The target was a fungal cyanovirin-N domain-containing protein.

Target sequence: MSNYSQSAEAFELVDGHILRCNCRNMNGDYVPSELDLDTIIGNNDGQFAWGGQGWSQGAGNPNLEEGWRLTADLPGSDGGPRDRATIDLNEKIGNENGQLVYSG

Starting nanobody, numbered sequentially along the chain: QVQLQESGGGLVQPGGSLRLSCAASGSISSVYSVGWYRQAPGKQREPVAISMSTGSIFYAEPVKGRFTISRDNAQNKVYLQMNSLKPEDTAVYYCWLWEAGGGGLSWGQGTQVTVSS

All structures and effects on binding described here were computed from models of the complex, and none was measured.

## Variant 1: I50L, G102L, G104F

I50L in CDR2, with G102L and G104F in CDR3, was predicted to diminish binding relative to the starting nanobody, the first parent. These replacements added hydrophobic bulk to a flexible, glycine-rich loop. Neither sequence could be placed reliably on the target, so contacts offered no explanation.

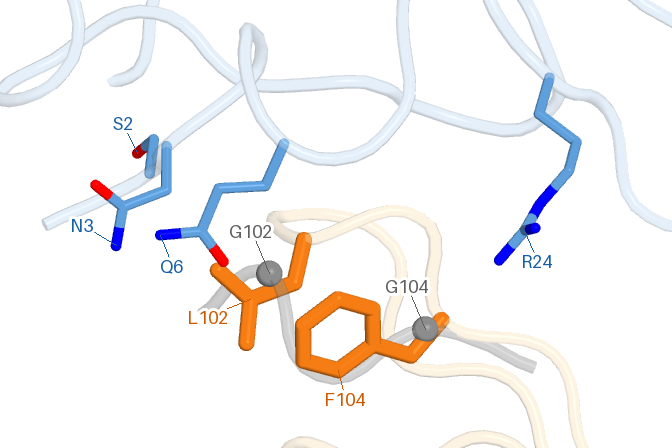
G102L and G104F near target Ser2, Asn3, Gln6 and Arg24, with the parent laid onto the variant's pose (old side chains gray, new ones orange, target residues blue). Only one of the repeated predictions is pictured each time, with dashes for its possible hydrogen bonds; the description keeps to bonds found in a majority of the models.

## Variant 2: Y32W, S33I, L105F

Combining Y32W and S33I in CDR1 with L105F in CDR3 was expected to reduce affinity. All three side chains grew and two hydroxyl groups were lost, but the extra nonpolar surface produced no defined binding mode.

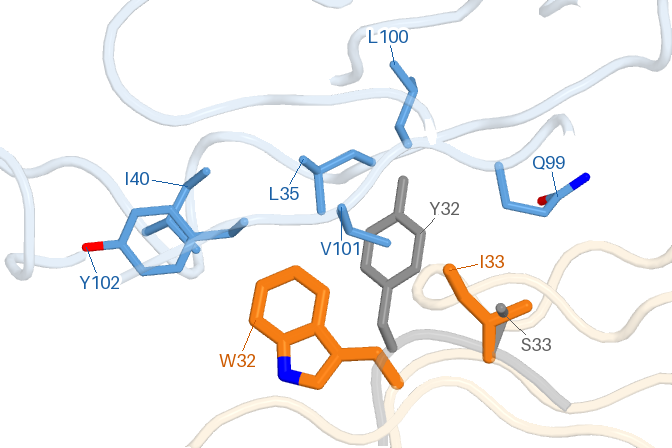
Y32W and S33I near target Leu35, Ile40 and Gln99 to Tyr102, with the parent laid onto the variant's pose.

## Variant 3: M52Y, F58Y, W98R

Diminished binding was predicted for M52Y, F58Y and W98R. CDR2 received two tyrosines and CDR3 exchanged an aromatic ring for a positive charge, while the nanobody's placement remained uncertain.

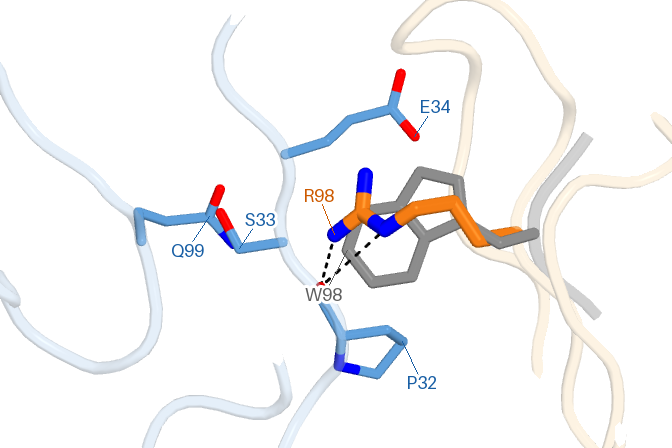
W98R near target Pro32, Ser33, Glu34 and Gln99, with the parent laid onto the variant's pose.

## Variant 4: Y32S, E99D, G103S

Y32S, E99D and G103S were together expected to reduce affinity. They removed a ring from CDR1, shortened an acidic side chain and added a hydroxyl to CDR3, again without yielding an interpretable interface.

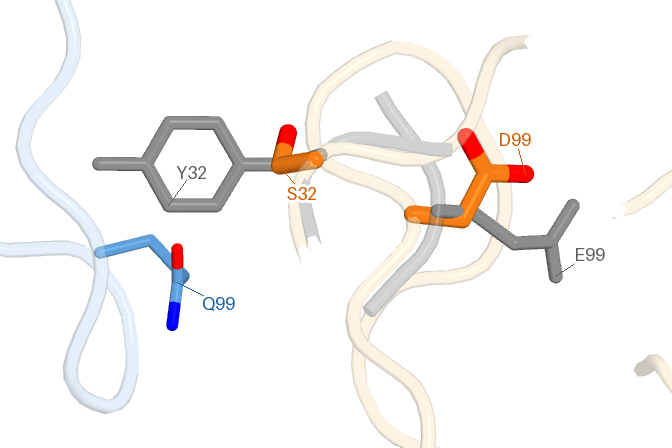
Y32S and E99D near target Gln99, with the parent laid onto the variant's pose.

## Variant 5: S33V, I50E, G104R

The variant carrying S33V, I50E and G104R was predicted to diminish binding. It brought a negative charge to CDR2 and a positive one to CDR3, but the model was too uncertain to assign either a partner.

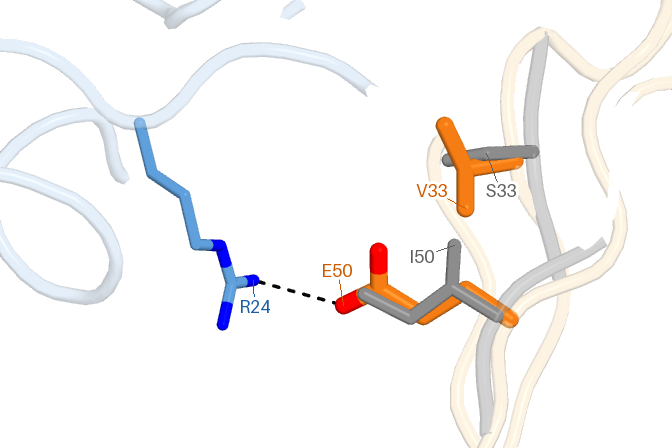
I50E and S33V near target Arg24, with the parent laid onto the variant's pose.

## Variant 6: S29A, G101R, L105Q

S29A, G101R and L105Q were expected to reduce affinity. CDR3 became more polar, no dependable orientation emerged, and the starting sequence remained the parent.

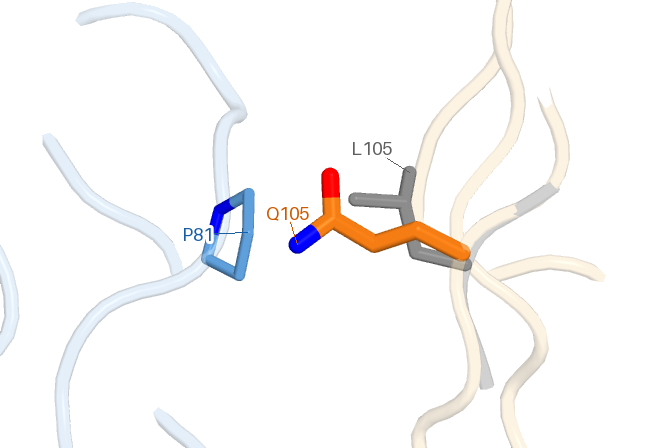
L105Q near target Pro81, with the parent laid onto the variant's pose.

## Variant 7: M52Q, W96M, G101R

M52Q, W96M and G101R were predicted to boost binding greatly. The nanobody now settled against the target loops spanning Ser56 to Asn61 and Asp73 to Arg82. In CDR2, Gln52 formed a hydrogen bond to the backbone of target Ser77 and lay against Gly79. The CDR3 replacements made only glancing contact, Met96 with target Gly79 and Arg101 with Gly58 and Ala59.

Glycine-rich loops leave their backbone accessible, which plausibly suited a glutamine amide better than a methionine. No replacement was tested alone, although variant 6 showed that Arg101 did not guarantee this arrangement. This variant became the parent.

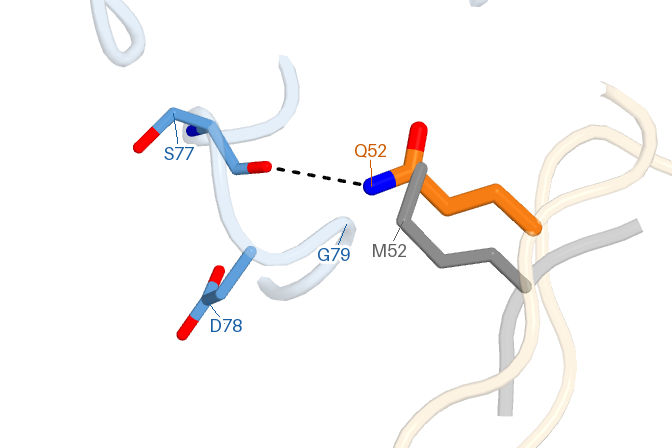
M52Q beside target Ser77, Asp78 and Gly79.

## Variant 8: I50F, F58A, W98K

A large reduction in affinity was expected from I50F, F58A and W98K. In the parent, Ile50 rested against target Asp78 and Gly79, and Phe58 against Asp78. Trp98 hydrogen-bonded to the backbone of target Gly58 and covered Asp73, Leu74, Pro75, Gly80 and Pro81. The variant had no reliable placement. Prolines pair well with aromatic faces, so the loss of that ring was a likely contributor, alongside the reshaping of CDR2.

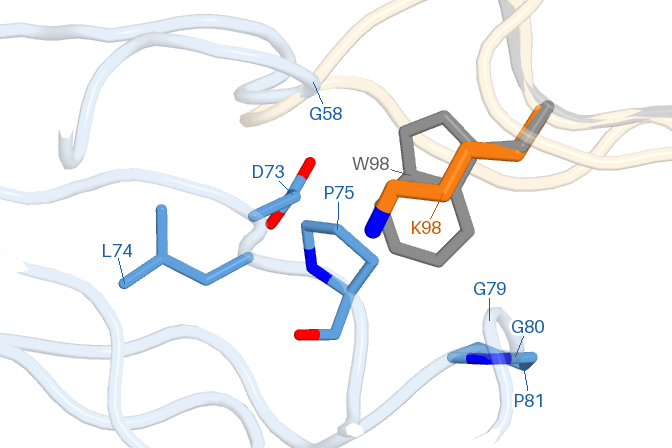
W98K with target Gly58, Asp73, Pro75 and Pro81, the variant laid onto the parent's pose.

## Variant 9: Q52W, R101K, L105Y

Q52W, R101K and L105Y were predicted to diminish binding sharply, and the defined binding mode disappeared. The parent's Gln52 had bonded to the backbone of target Ser77, and its Leu105 had touched Pro81. Large rings may have crowded both sites. Lysine preserved the charge at position 101, where contact had been marginal.

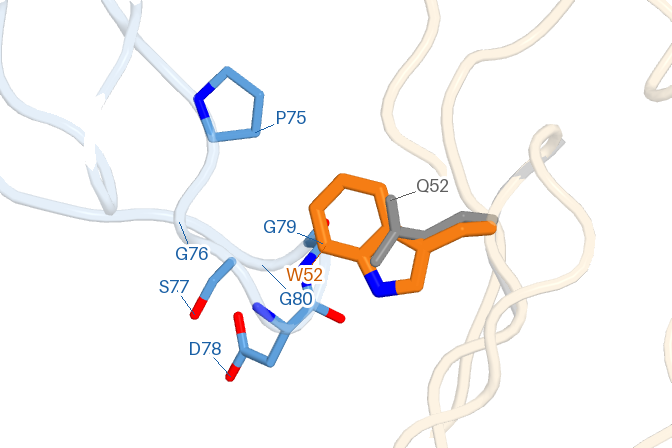
Q52W with target Pro75 to Gly80, the variant laid onto the parent's pose.

## Variant 10: S33N, I50V, L105R

With S33N, I50V and L105R, affinity was expected to fall steeply. Ser33 had hydrogen-bonded to the backbone of target Gly79, while Ile50 and Leu105 had supplied nonpolar contact. The variant could not be positioned with confidence. Asparagine could in principle keep the bond, so the shorter Val50 and a charged arginine beside target Pro81 seemed likelier causes.

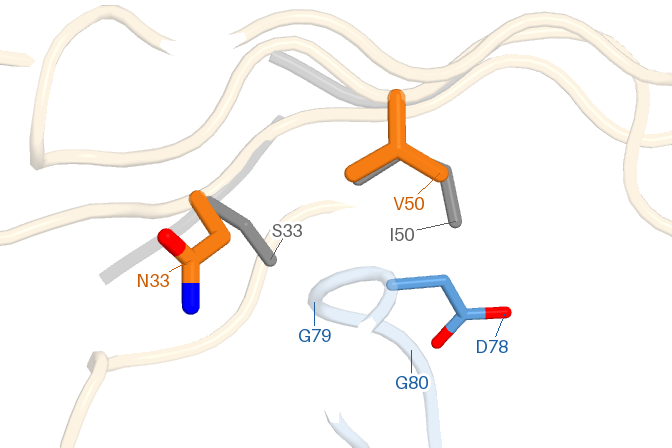
I50V and S33N with target Asp78, Gly79 and Gly80, the variant laid onto the parent's pose.

## Variant 11: Y32N, I50N, G103P

Y32N, I50N and G103P were predicted to diminish binding substantially. The parent's Tyr32 had lain across target Gly58, Pro75 and Gly79, and Gly103 had grazed Ala59 to Asn61. The asparagines offered less nonpolar surface, and proline restricted the CDR3 backbone. Either effect could have accounted for the variant's uncertain placement.

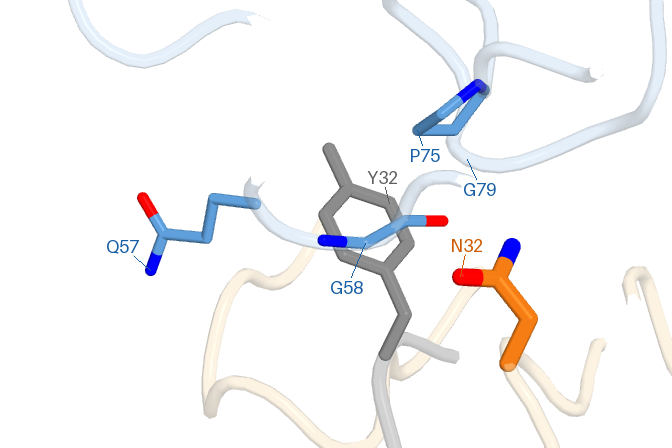
Y32N with target Gln57, Gly58, Pro75 and Gly79.

## Variant 12: W98F, A100L, L105V

Three CDR3 replacements, W98F, A100L and L105V, were expected to enhance affinity. Phe98 gave up tryptophan's hydrogen bond and its contact with target Gly80, but still covered Asp73, Leu74, Pro75 and Pro81. Leu100 reached target Gly58, whereas alanine had lacked a consistent partner. Val105 kept the contact with Pro81 and added a hydrogen bond from its own backbone to target Asp73.

Elsewhere, Met96 came to rest on target Pro81, Tyr32 left Gly58, and Gly102 lost a backbone bond to Ala59. The smaller residues at 98 and 105 may have let CDR3 sit more snugly, and the indole's hydrogen bond appeared dispensable. All three replacements were carried forward.

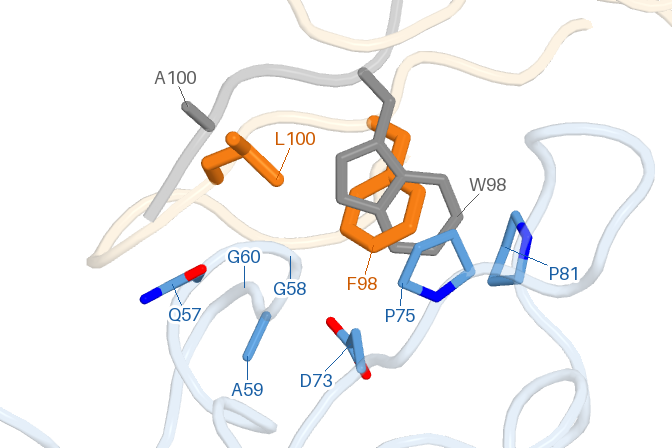
W98F and A100L with target Gln57 to Gly60, Asp73, Pro75 and Pro81.

## Variant 13: S33N, F98I, G104K

S33N, F98I and G104K were predicted to diminish binding markedly against the new parent, and no well-defined complex remained. Isoleucine was hydrophobic but lacked the flat face that Phe98 had presented to the target's prolines. Lysine also added bulk where Gly104 had passed close to target Gly60, Asn61 and Asp73.

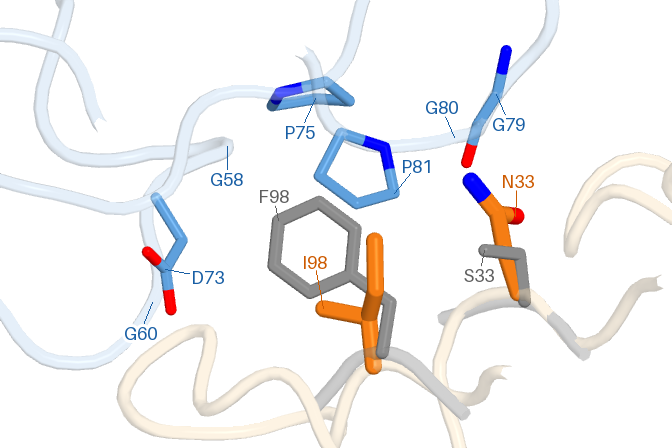
F98I and S33N with target Asp73, Pro75 and Gly79 to Pro81, the variant laid onto the parent's pose.

## Variant 14: S33L, F98E, G103Q

Greatly reduced affinity was expected for S33L, F98E and G103Q. Leucine could not reproduce the Ser33 side-chain bond to target Gly79, and glutamate at 98 would have faced target Asp73 and a largely nonpolar patch. Both were plausible reasons for the loss of a clear orientation, whereas Gly103 had only brushed target Asn61.

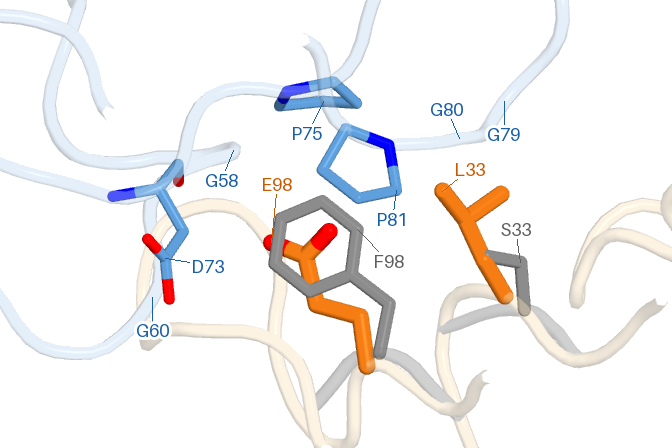
F98E and S33L with target Asp73, Pro75 and Gly79 to Pro81, the variant laid onto the parent's pose.

## Variant 15: Y32E, M96I, R101S

Y32E, M96I and R101S were predicted to diminish binding severely, leaving the interface unresolved. Glutamate displaced the ring lying on target Pro75 and Gly79, and a branched residue replaced the methionine against Pro81. Arg101 had made backbone-to-backbone hydrogen bonds with target Ala59 and Asn61. Serine could make these too, so any effect there was probably indirect.

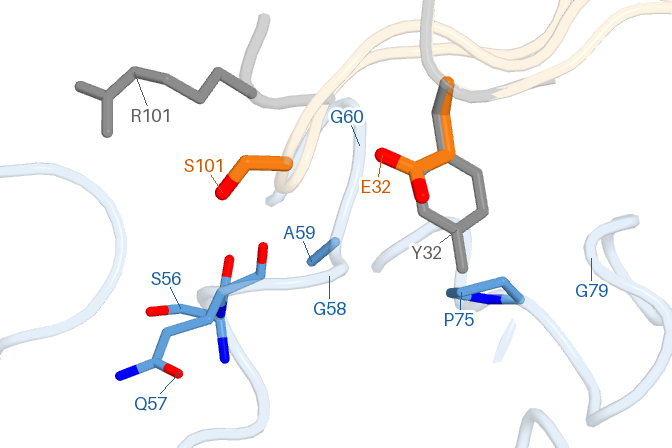
R101S and Y32E with target Ser56 to Gly60, Pro75 and Gly79, the variant laid onto the parent's pose.

## Variant 16: Y32L, S33N, F58V

Y32L, S33N and F58V were expected to reduce affinity considerably. Here the contacts could still be read. Asn33 retained the bond to the backbone of target Gly79 and also pressed against that residue, and Val58 still met Asp78. Leu32, however, lost tyrosine's contacts with target Pro75 and Gly79. This pointed to the missing ring at 32, although the smaller residue at 58 may have shared the cost.

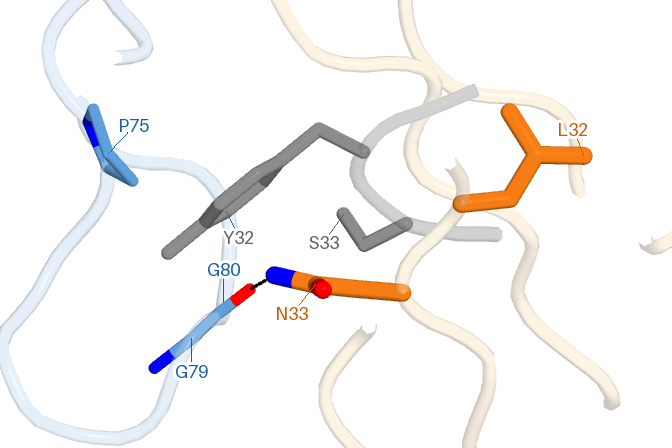
S33N and Y32L with target Pro75, Gly79 and Gly80.

## Variant 17: Y32V, F58L, V105A

Binding was predicted to diminish greatly with Y32V, F58L and V105A. Val32 touched target Pro75 but not Gly79, Leu58 stayed on Asp78, and Ala105 remained on Pro81 without the backbone bond to Asp73. Ile50 also lost target Gly79. New contacts from Ser33 to Gly79 and from Gln52 to Asp78, including a hydrogen bond, apparently could not offset three smaller side chains.

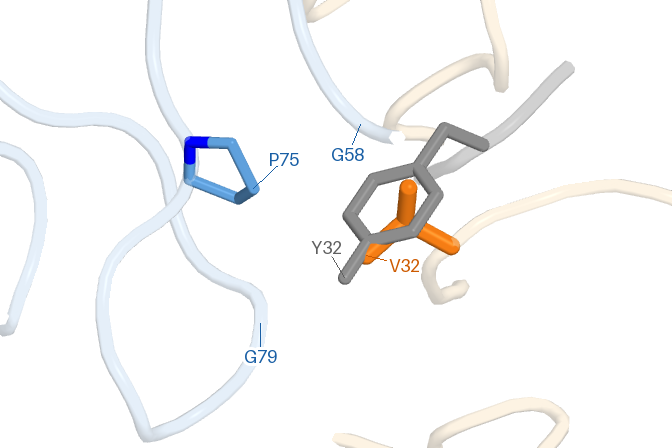
Y32V with target Gly58, Pro75 and Gly79.

## Variant 18: I50M, G102R, G104A

I50M, G102R and G104A were expected to reduce affinity strongly, and the nanobody's position became uncertain. Flexible methionine replaced the compact isoleucine against target Asp78 and Gly79. Both glycines had only skimmed the target near Asn61, so their light contacts explained little, though they may have permitted a backbone shape that other residues disfavored.

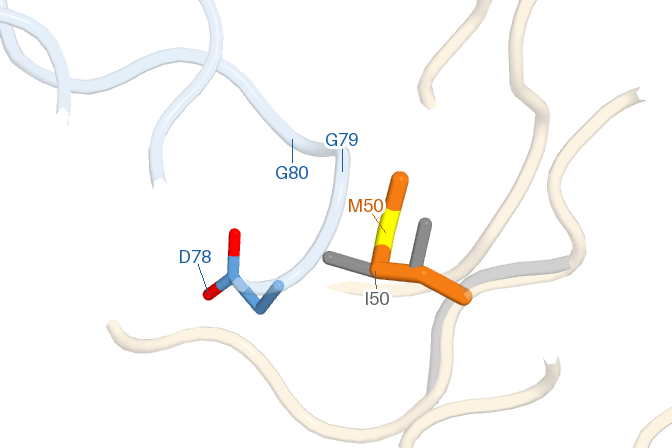
I50M with target Asp78, Gly79 and Gly80, the variant laid onto the parent's pose.

## Variant 19: S33N, M96W, G103Q

S33N, M96W and G103Q were predicted to boost binding. Asn33 preserved the hydrogen bond to the backbone of target Gly79, and Gln103 lightly touched Gly60, Asn61 and Asp73. Trp96, restoring the starting residue, covered target Gly80 as well as Pro81. Framework Tyr37 gained contact with Pro81 and a hydrogen bond to Arg82, and Gln52 bonded to the backbone of Asp78. Tyr32 lost its contacts with target Pro75 and Gly79, and Ile50 left Gly79.

A broader aromatic surface around target Pro81 was a plausible source of the gain, though no replacement was isolated. The result also suggested that Asn33 and Gln103 were tolerated, and that their earlier variants had suffered from accompanying changes. All three replacements were kept.

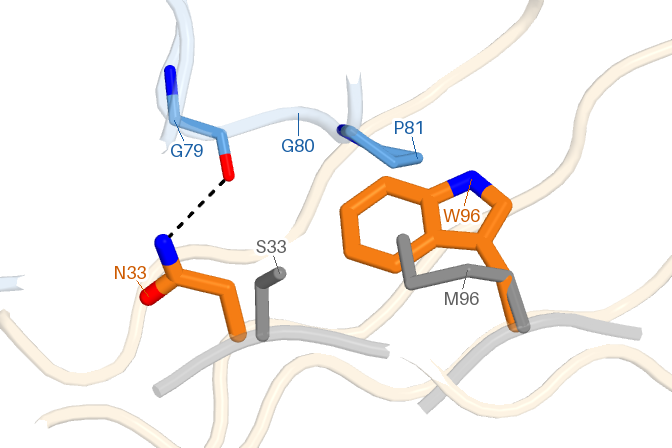
M96W and S33N with target Gly79, Gly80 and Pro81.

## The resulting design

Variant 19 was the best design overall, with a confidently modelled interface and far stronger predicted binding than the starting nanobody. It differed from the start by S33N, M52Q, W98F, A100L, G101R, G103Q and L105V.

Final sequence: QVQLQESGGGLVQPGGSLRLSCAASGSISSVYNVGWYRQAPGKQREPVAISQSTGSIFYAEPVKGRFTISRDNAQNKVYLQMNSLKPEDTAVYYCWLFELRGQGVSWGQGTQVTVSS

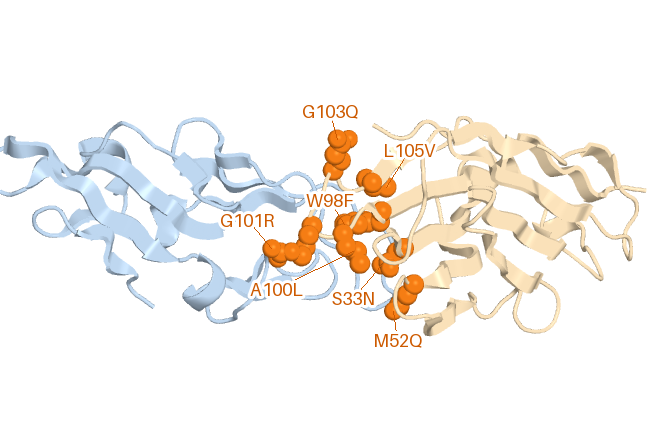
The final complex, with the target pale blue, the binder pale orange and side chains that differ from the start as orange spheres.

The predictions favored a binder that enclosed the target's prolines with aromatic and compact nonpolar side chains. Tyr37, Trp96, Phe98, Val105 and Trp107 gathered around target Pro81, with Phe98 extending over Asp73 to Pro75, while Ile50 and Phe58 lay against Asp78. Polar recognition relied largely on backbone. Asn33 and Gln52 bonded to the main chain of target Gly79 and Asp78, and the backbones of Arg101, Gly102 and Val105 bonded to target Ala59, Asn61 and Asp73, respectively. Tyr37 added bonds to the Pro81 backbone and to Arg82.

The models thus favored a ring at 98, serine or asparagine at 33, glutamine at 52, valine at 105, and retention of Ile50, Phe58 and the glycines at 102 and 104. Every variant that replaced Tyr32 also fared worse, although this residue had no steady contact in the final model. Because replacements were always tested in groups, these preferences remained inferences. The changes the predictions most clearly discouraged were charged or aliphatic residues at 98, loss of the rings at 32 and 58, and bulky or charged residues at 105.